Researcher: The target is a DUF4251 domain-containing protein from Flammeovirga, with this sequence: MRQFLRFNTLFYTSIILAMLAITHNVKAQEDFMINTGYVSTRTTLLNFNNGVSSRDLHPNSMIMLTIEGDKYRLAYLCIDELSDEAIEGSYEIVKTKSNGFKYEFDPVKIGDPKVNIFIPDGGNTWNIIVRYFDGRLINMSGVREITPEEYKILSTGKSPYTSK

The starting minibinder is: MSKRARRAFLRLVLRGVPEEYHEPLLRLGESPAGVIAAVFVIQAIQNGRLTANEREILEYTAEESKRRGTQPEAVAIIERVLA

Predicted complex (target, then binder):
């Protein structure tokens, strides 16, 4: 009977160690998303303070996600075409949860926004969501690494994503 | 206006970049394409890494600037990062 309990304990310990190893391997899949710049194809500002409202911003947002030691930095620039104002931020954040498709980050500084990153199944793009403490939310969708072909188009003054 | 916003954004991410690089990179980043190139330069300085796409983009940017005879200080910084 005691030998049975010891076998069960060793078995559960082995499972826990295997699950920890799987979790650590998720870091290898994140490396292509870290230390690079990105462009979105749609950016939406949502406000939940007095009911739900949403507004599309300029589709192309500039995004930089970098590693800083054991933490991350998210920097972004979105343009509100209606007011011609920029919405930008640069926040030091800490990854709190991930499962390969959803990443959650808490801010280092109290009062800074929370961040989520989603990588939809079967897609080669993702969403970056900045959730402000005051009930606002920015959703940058269709996020991916810019290709040299897209960059060359942009360098001629045209949009690689929209005909404007 | 967008030029001003792009400069403001780059100022947020210039940590660890040598001071003498700041204004050339801010000037490079005044255009929609240039801000992307400036970010890649900053990433290379901060983290020592560039993807193959980022390298190709920086190579293209430097070659176009040299062909046009524009922004020689930014070109020099780009070439240093690519070396």
């Amino acid at each position: 009977m005691r030998q049975f309990l010891r076998f069960n304990t060793l078995f559960y310990t082995s499972i826990i160690l295997a699950m920890l190893a799987i979790t650590h391997n998720v870091k290898a899949q994140e490396d292509f998303m870290i230390n690079t710049g990105y462009v979105s194809t749609r950016t939406t500002l949502l406000n939940f303070n007095n009911g739900v409202s949403s507004r599309d911003l300029h589709p192309n947002s500039m995004i930089m996600l970098t590693i800083e030691g054991d933490k991350y930095r998210l920097a972004y620039l979105c343009i509100d075409e209606l007011s011609d104002e920029a919405i930008e931020g640069s926040y030091e954040i800490v990854k709190t949860k991930s499962n390969g498709f959803k990443y959650e980050f808490d801010p280092v500084k109290i009062g800074d926004p929370k961040v989520n990153i989603f990588i939809p199944d079967g897609g080669n793009t993702w969403n970056i969501i900045v959730r402000y403490f005051d009930g606002r939310l920015i959703n940058m969708s269709g996020v991916r690494e810019i290709t040299p072909e897209e960059y060359k188009i942009l360098s001629t003054g045209k949009s690689p994503y929209t005909s404007k | 206006m967008s030029k001003r916003a792009r400069r403001a954004f780059l100022r947020l991410v210039l940590r660890g970049v040598p001071e003498e690089y700041h204004e050339p990179l801010l000037r490079l980043g005044e255009s929609p394409a240039g801000v992307i190139a400036a970010v890649f330069v900053i990433q290379a300085i901060q983290n020592g890494r560039l993807t193959a796409n980022e390298r190709e983009i920086l190579e293209y940017t430097a070659e176009e600037s040299k062909r046009r005879g524009t922004q020689p200080e930014a070109v020099a910084i780009i070439e240093r990062v690519l070396a």

Modeller: All structures and binding outcomes here are computed predictions, not laboratory measurements.

Researcher: Does the R15E/I36E mutant bind less well than the starting design, our reference?

Modeller: Yes, it is predicted to bind far less well, and cannot be placed reliably on the target. Binder R15 forms a salt bridge with target E68, while binder I36 rests against target M62, I146 and Y151. Glutamates would plausibly repel E68 and bury a charge among nonpolar groups, though either swap could be responsible.

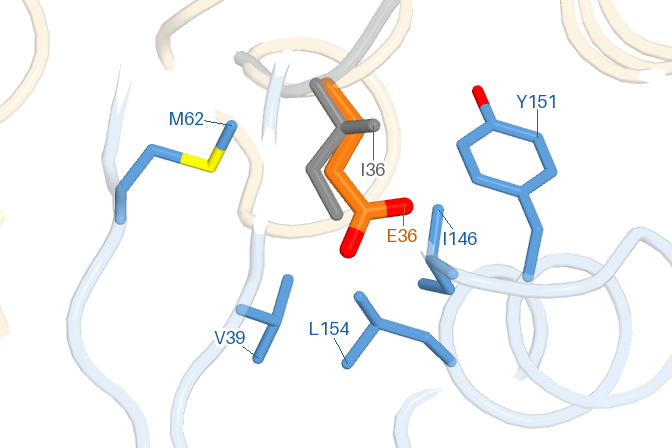
I36E laid onto the earlier pose near target M62, I146 and Y151, with the old side chain gray, the new one orange and target residues blue. In every panel, a dashed line is a polar contact in that particular model; only those that persist from model to model count as bonds in the text.

Researcher: True or false: with V13R/Y60W, the binder no longer binds as well as the reference.

Modeller: True, predicted binding is weaker. In helix 1, arginine keeps valine's contact with target M64. In helix 4, tryptophan keeps tyrosine's contacts with target Y151 and K152 and adds S155. But binder F9 leaves target M62, binder L12 leaves target S90, and the R15 salt bridge breaks, suggesting that the extra bulk unseats helix 1.

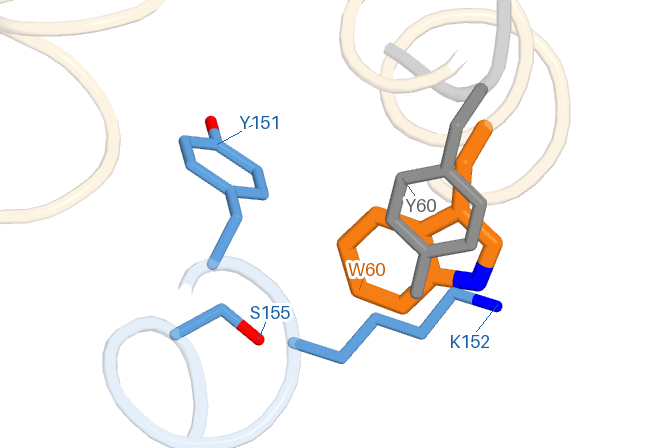
Y60W beside target Y151, K152 and S155.

Researcher: What happens to binding in the Q43I/E56F mutant?

Modeller: It likely goes down. Q43, in helix 3, hydrogen-bonds to the backbone of target T36 and G37. Isoleucine touches that loop but cannot make those bonds, which may be the cost. In helix 4, F56 stays on target P148 and adds K152. Binder N53 gains a bond to the backbone of target I146, but binder T51 and I57 lose target E145 and P148, respectively.

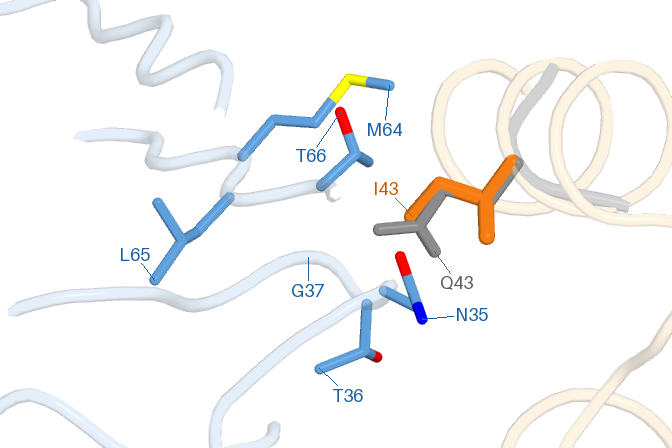
Q43I near target N35, T36, G37 and M64.

Researcher: How would you characterise the impact of S2R/L12H on the bound state?

Modeller: The modelled bound state is stabilised, and this becomes the reference. Both swaps are in helix 1. Serine only grazes target I79 and D84, whereas arginine lies along I79, forms salt bridges with E81 and D84, and bonds to the E81 backbone. Histidine keeps leucine's contact with target S90 and turns simple contact with E88 into a hydrogen bond. Binder R6 and A8 also gain contacts, while binder V39 leaves target M64. Both swaps seem to suit this acidic surface, so neither gets sole credit.

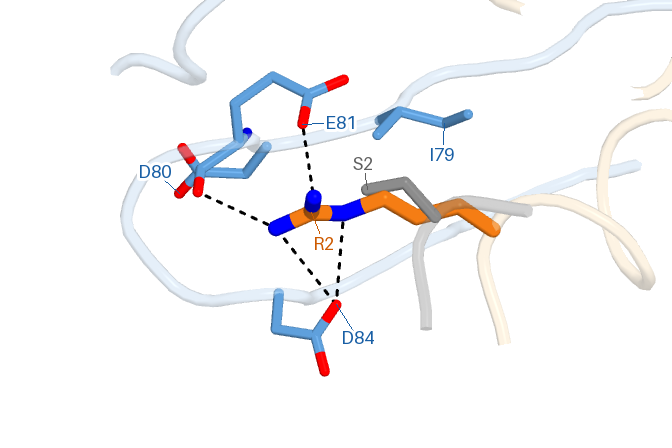
S2R beside target I79, D80, E81 and D84.

Researcher: Is G34L/N53E a weaker binder than the reference?

Modeller: Yes, far weaker by prediction, with no dependable bound arrangement. G34, in helix 3, only skims target Y151, and N53, in helix 4, sits against target P148. Leucine may not fit in glycine's space, and glutamate may repel nearby target E145, but both are guesses.

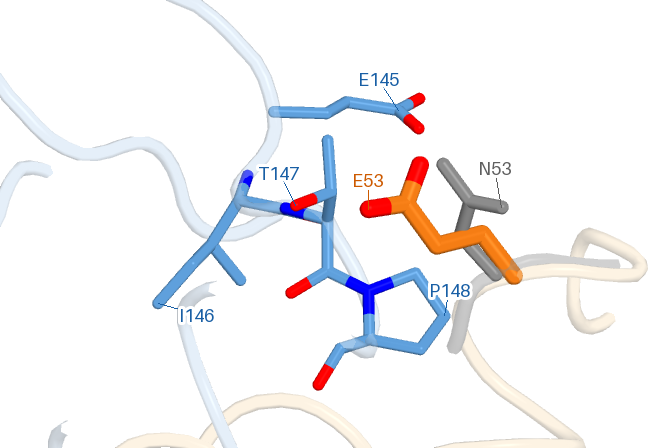
N53E laid onto the earlier pose near target E145, I146, T147 and P148.

Researcher: True or false: H12Y/Q46L falls short of the reference.

Modeller: True, and by a wide predicted margin. Tyrosine at 12 bonds to target R73 in place of histidine's contacts with E88 and S90. Position 46 goes from brushing target M64 and T66 to having no lasting partner. Binder R2 gains a bond to the backbone of target D80, but binder R6, P32 and Y60 lose contacts. Losing the E88 bond may matter, though the swaps are not separated.

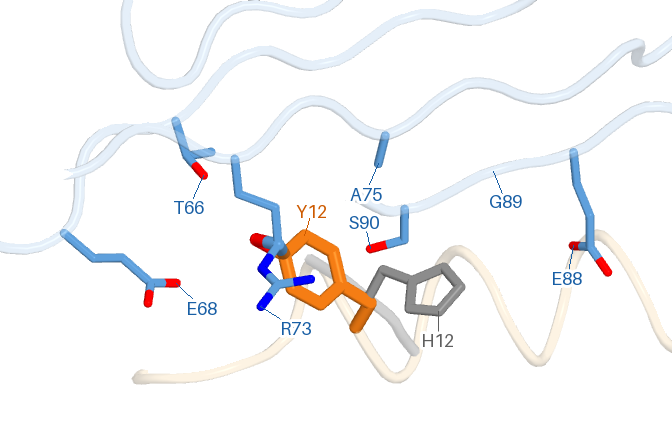
H12Y near target R73, E88 and S90.

Researcher: What does A5S/A37L do to binding?

Modeller: It likely drops sharply. In helix 1, serine is as loosely in touch with target L77, A86 and E88 as alanine is. In helix 3, leucine makes fuller contact with target Y151. Those contacts do not explain the drop. However, binder R2 and R6 both leave target I79, and R2 loses its bond to the E81 backbone, so the start of helix 1 may be disturbed.

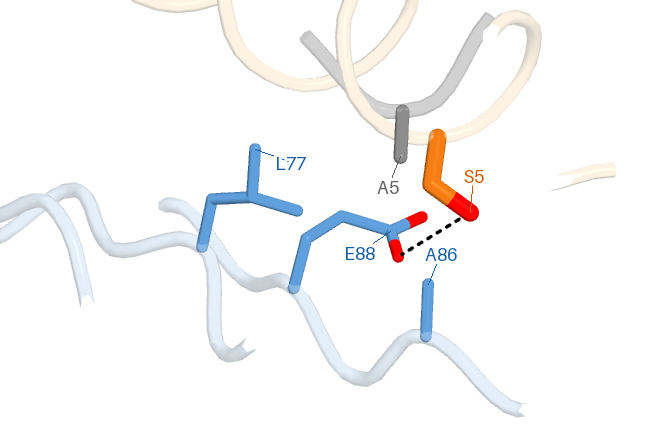
A5S near target L77, A86 and E88.

Researcher: How does Q46N/T51S affect the bound state?

Modeller: It is essentially unaltered in the prediction, so the reference stays. Shortening Q46 removes only glancing contact with target M64 and T66. In the loop before helix 4, serine hydrogen-bonds to target E145, which threonine only grazes in this reference. Binder R2 loses some contact with target E81, so small gains and losses may cancel.

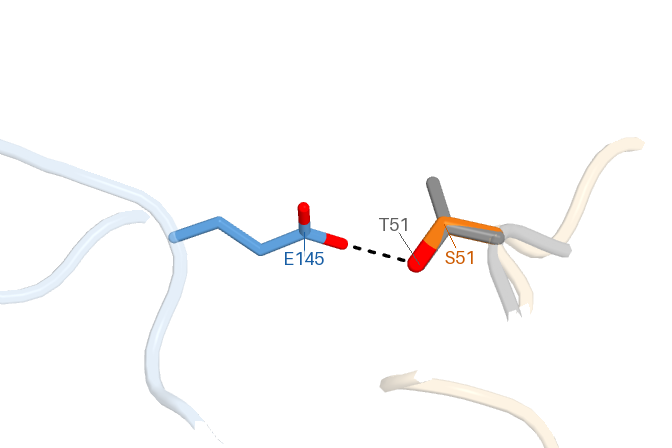
T51S beside target E145.

Researcher: Does E54Q bind less well than the reference?

Modeller: No, it is predicted to bind better, and it is carried forward. E54, in helix 4, holds a negative charge close to target E145. Glutamine is similar in size but neutral, and makes only faint contact with target N35 and E145, while binder N47 slips off N35. This lone swap accounts for the gain, probably by relieving repulsion.

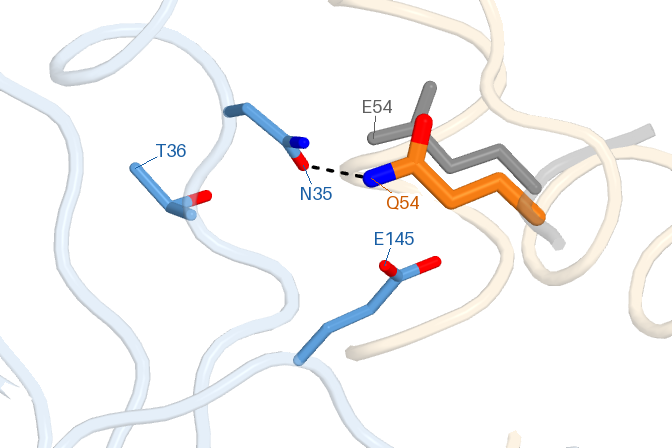
E54Q near target N35, T36 and E145.

Researcher: True or false: R6M/T51K no longer matches the reference.

Modeller: False; predicted binding is about equal, and the reference stands. In helix 1, methionine keeps arginine's contacts with target L77 and I79 but gives up a salt bridge to E81. Lysine at 51 replaces threonine's hydrogen bond to target E145 with a salt bridge. The changes may offset each other, or each may matter little.

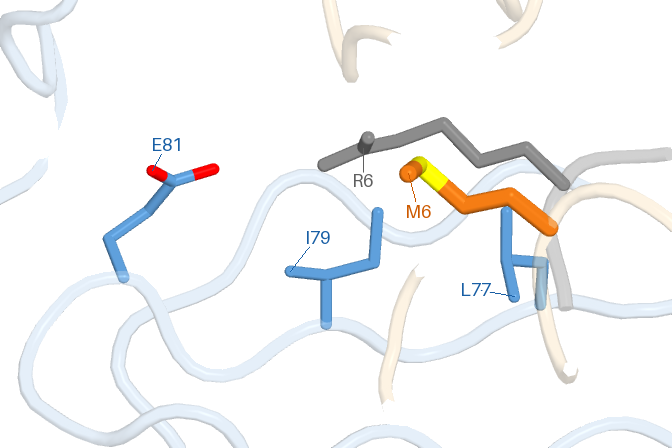
R6M beside target L77, I79 and E81.

Researcher: What happens to binding with P32T/A37L?

Modeller: It likely stays put, and neither swap is kept. Proline, just before helix 3, rests on target L154, whereas threonine only brushes target N60, M62, I79 and E81. L37 again leans on target Y151, while binder A33 loses its backbone bond to that residue. Since A37L is tolerated here, suspicion for the earlier drop shifts toward A5S, although the partner swap and reference both differ.

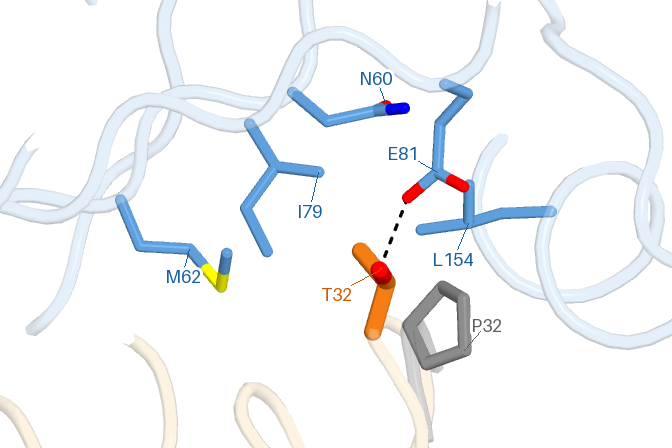
P32T among target N60, M62, I79, E81 and L154.

Researcher: How would you describe the effect of A33P/N53L on the bound state?

Modeller: It is strongly destabilised in the model. At the start of helix 3, proline keeps alanine's backbone bond to target Y151 and contact with S155, but loses L154. Leucine at 53 stays on target P148 but loses E145. Binder R6 also loses its salt bridge to target E81. These modest changes hardly explain so large a fall. Both mutants replacing N53 fare badly, but each carries another swap.

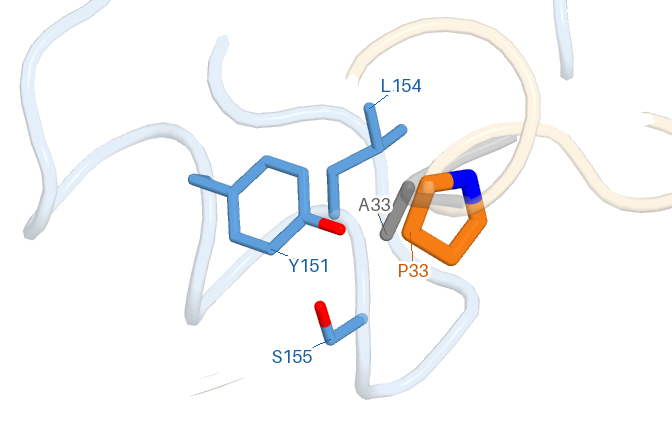
A33P beside target Y151, L154 and S155.

Researcher: Does V13N/T51D bind less well than the reference?

Modeller: Yes, less well, according to the prediction. Asparagine gives up valine's nonpolar contact with target M64 and only skims R73, A75 and S90. Aspartate trades threonine's hydrogen bond to target E145 for a like charge beside it. Repulsion would fit the tolerance of serine and lysine at 51, but losing M64 may also contribute.

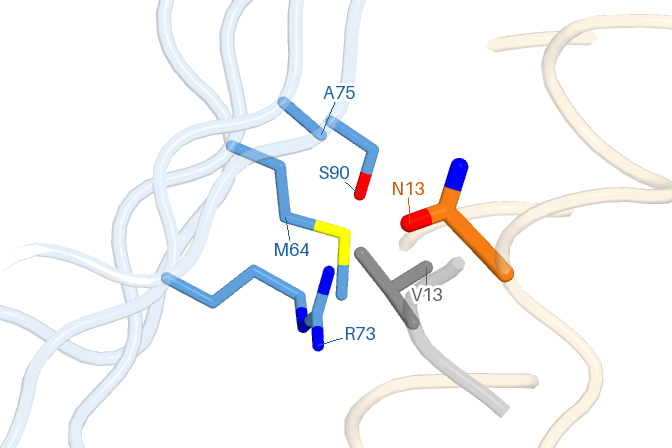
V13N near target M64, R73, A75 and S90.

Researcher: True or false: with I42L/Q43Y, the binder no longer holds on as well as the reference.

Modeller: True, it is expected to bind much less well. In helix 3, leucine loses isoleucine's contact with target M64, while tyrosine touches target N35, as glutamine does in this reference. Binder V35 and V39 gain contact with target M62 and M64, but binder F40 leaves target I146 and the R6 salt bridge goes. The altered shapes may shift helix 3.

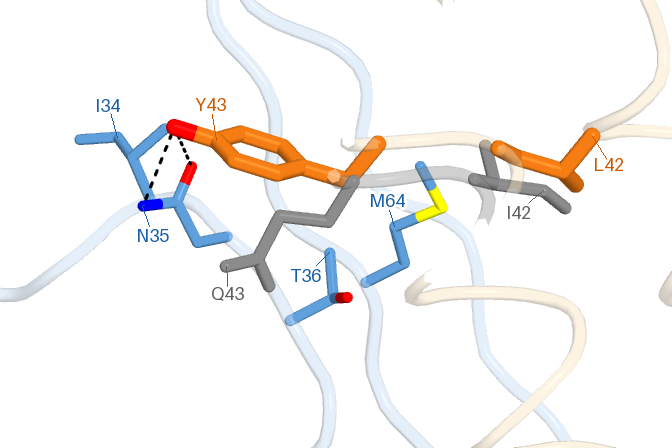
Q43Y and I42L near target I34, N35, T36 and M64.

Researcher: What happens to binding in the I36N/N47H mutant?

Modeller: It likely goes up, making this the reference. In helix 3, asparagine keeps isoleucine's contacts with target M62 and Y151 but loses I146. N47 has no consistent partner, whereas histidine lies against target N35 and hydrogen-bonds to it. Binder V35 and A37 gain contact with target M62 and Y151, while binder A33 loses its backbone bond. H47 is a plausible contributor, though not isolated. Position 36 evidently need not be hydrophobic, so any harm from I36E may come from its charge or length.

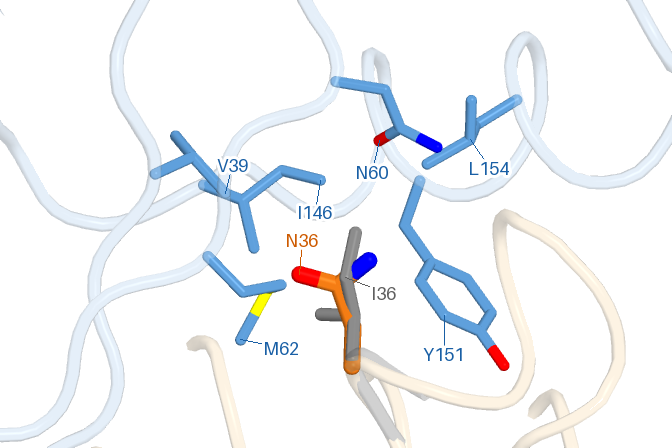
I36N near target M62, I146 and Y151.

Researcher: Which design is best overall?

Modeller: S2R/L12H/I36N/N47H/E54Q, which has a confidently modelled interface and is predicted to bind far better than the start. Its sequence is: MRKRARRAFLRHVLRGVPEEYHEPLLRLGESPAGVNAAVFVIQAIQHGRLTANQREILEYTAEESKRRGTQPEAVAIIERVLA

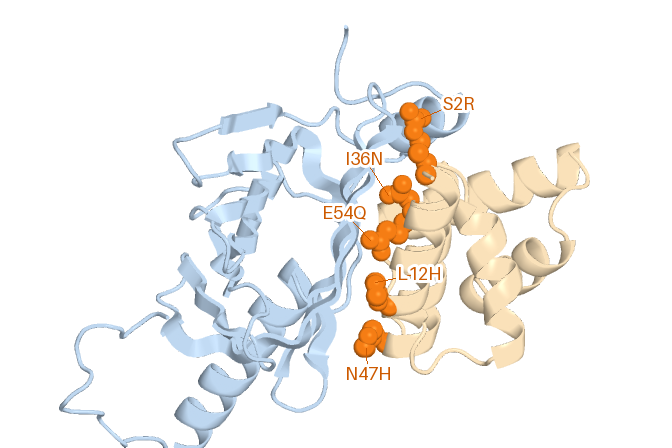
The final complex, with the target pale blue, the binder pale orange and side chains that differ from the start as orange spheres.

Researcher: What does this target want from a binder?

Modeller: The predictions favor a nonpolar centre edged with polar partners. Binder F9, V13, V35 and V39 cover the target strands around M62, M64 and L77, and binder F40 meets target I146. Binder A33, I57 and Y60 gather around target Y151, to which binder T61 hydrogen-bonds. Neutral asparagine is accommodated at binder position 36.

At the edges, they favor positive charge at binder 2 for target E81 and D84, and at binder 15 for target E68. They also favor histidines at binder 12 and 47 to bond with target E88 and N35, and glutamine at binder 43 for the target's loop backbone. Near target E145, the binder does well with neutral glutamine at 54 and threonine, serine or lysine at 51.

Avoid acidic side chains facing the target's acids, and be wary of replacing binder V13, Q43 or N53. Apart from E54Q, these preferences rest on paired swaps and modelled contacts, so they are less certain.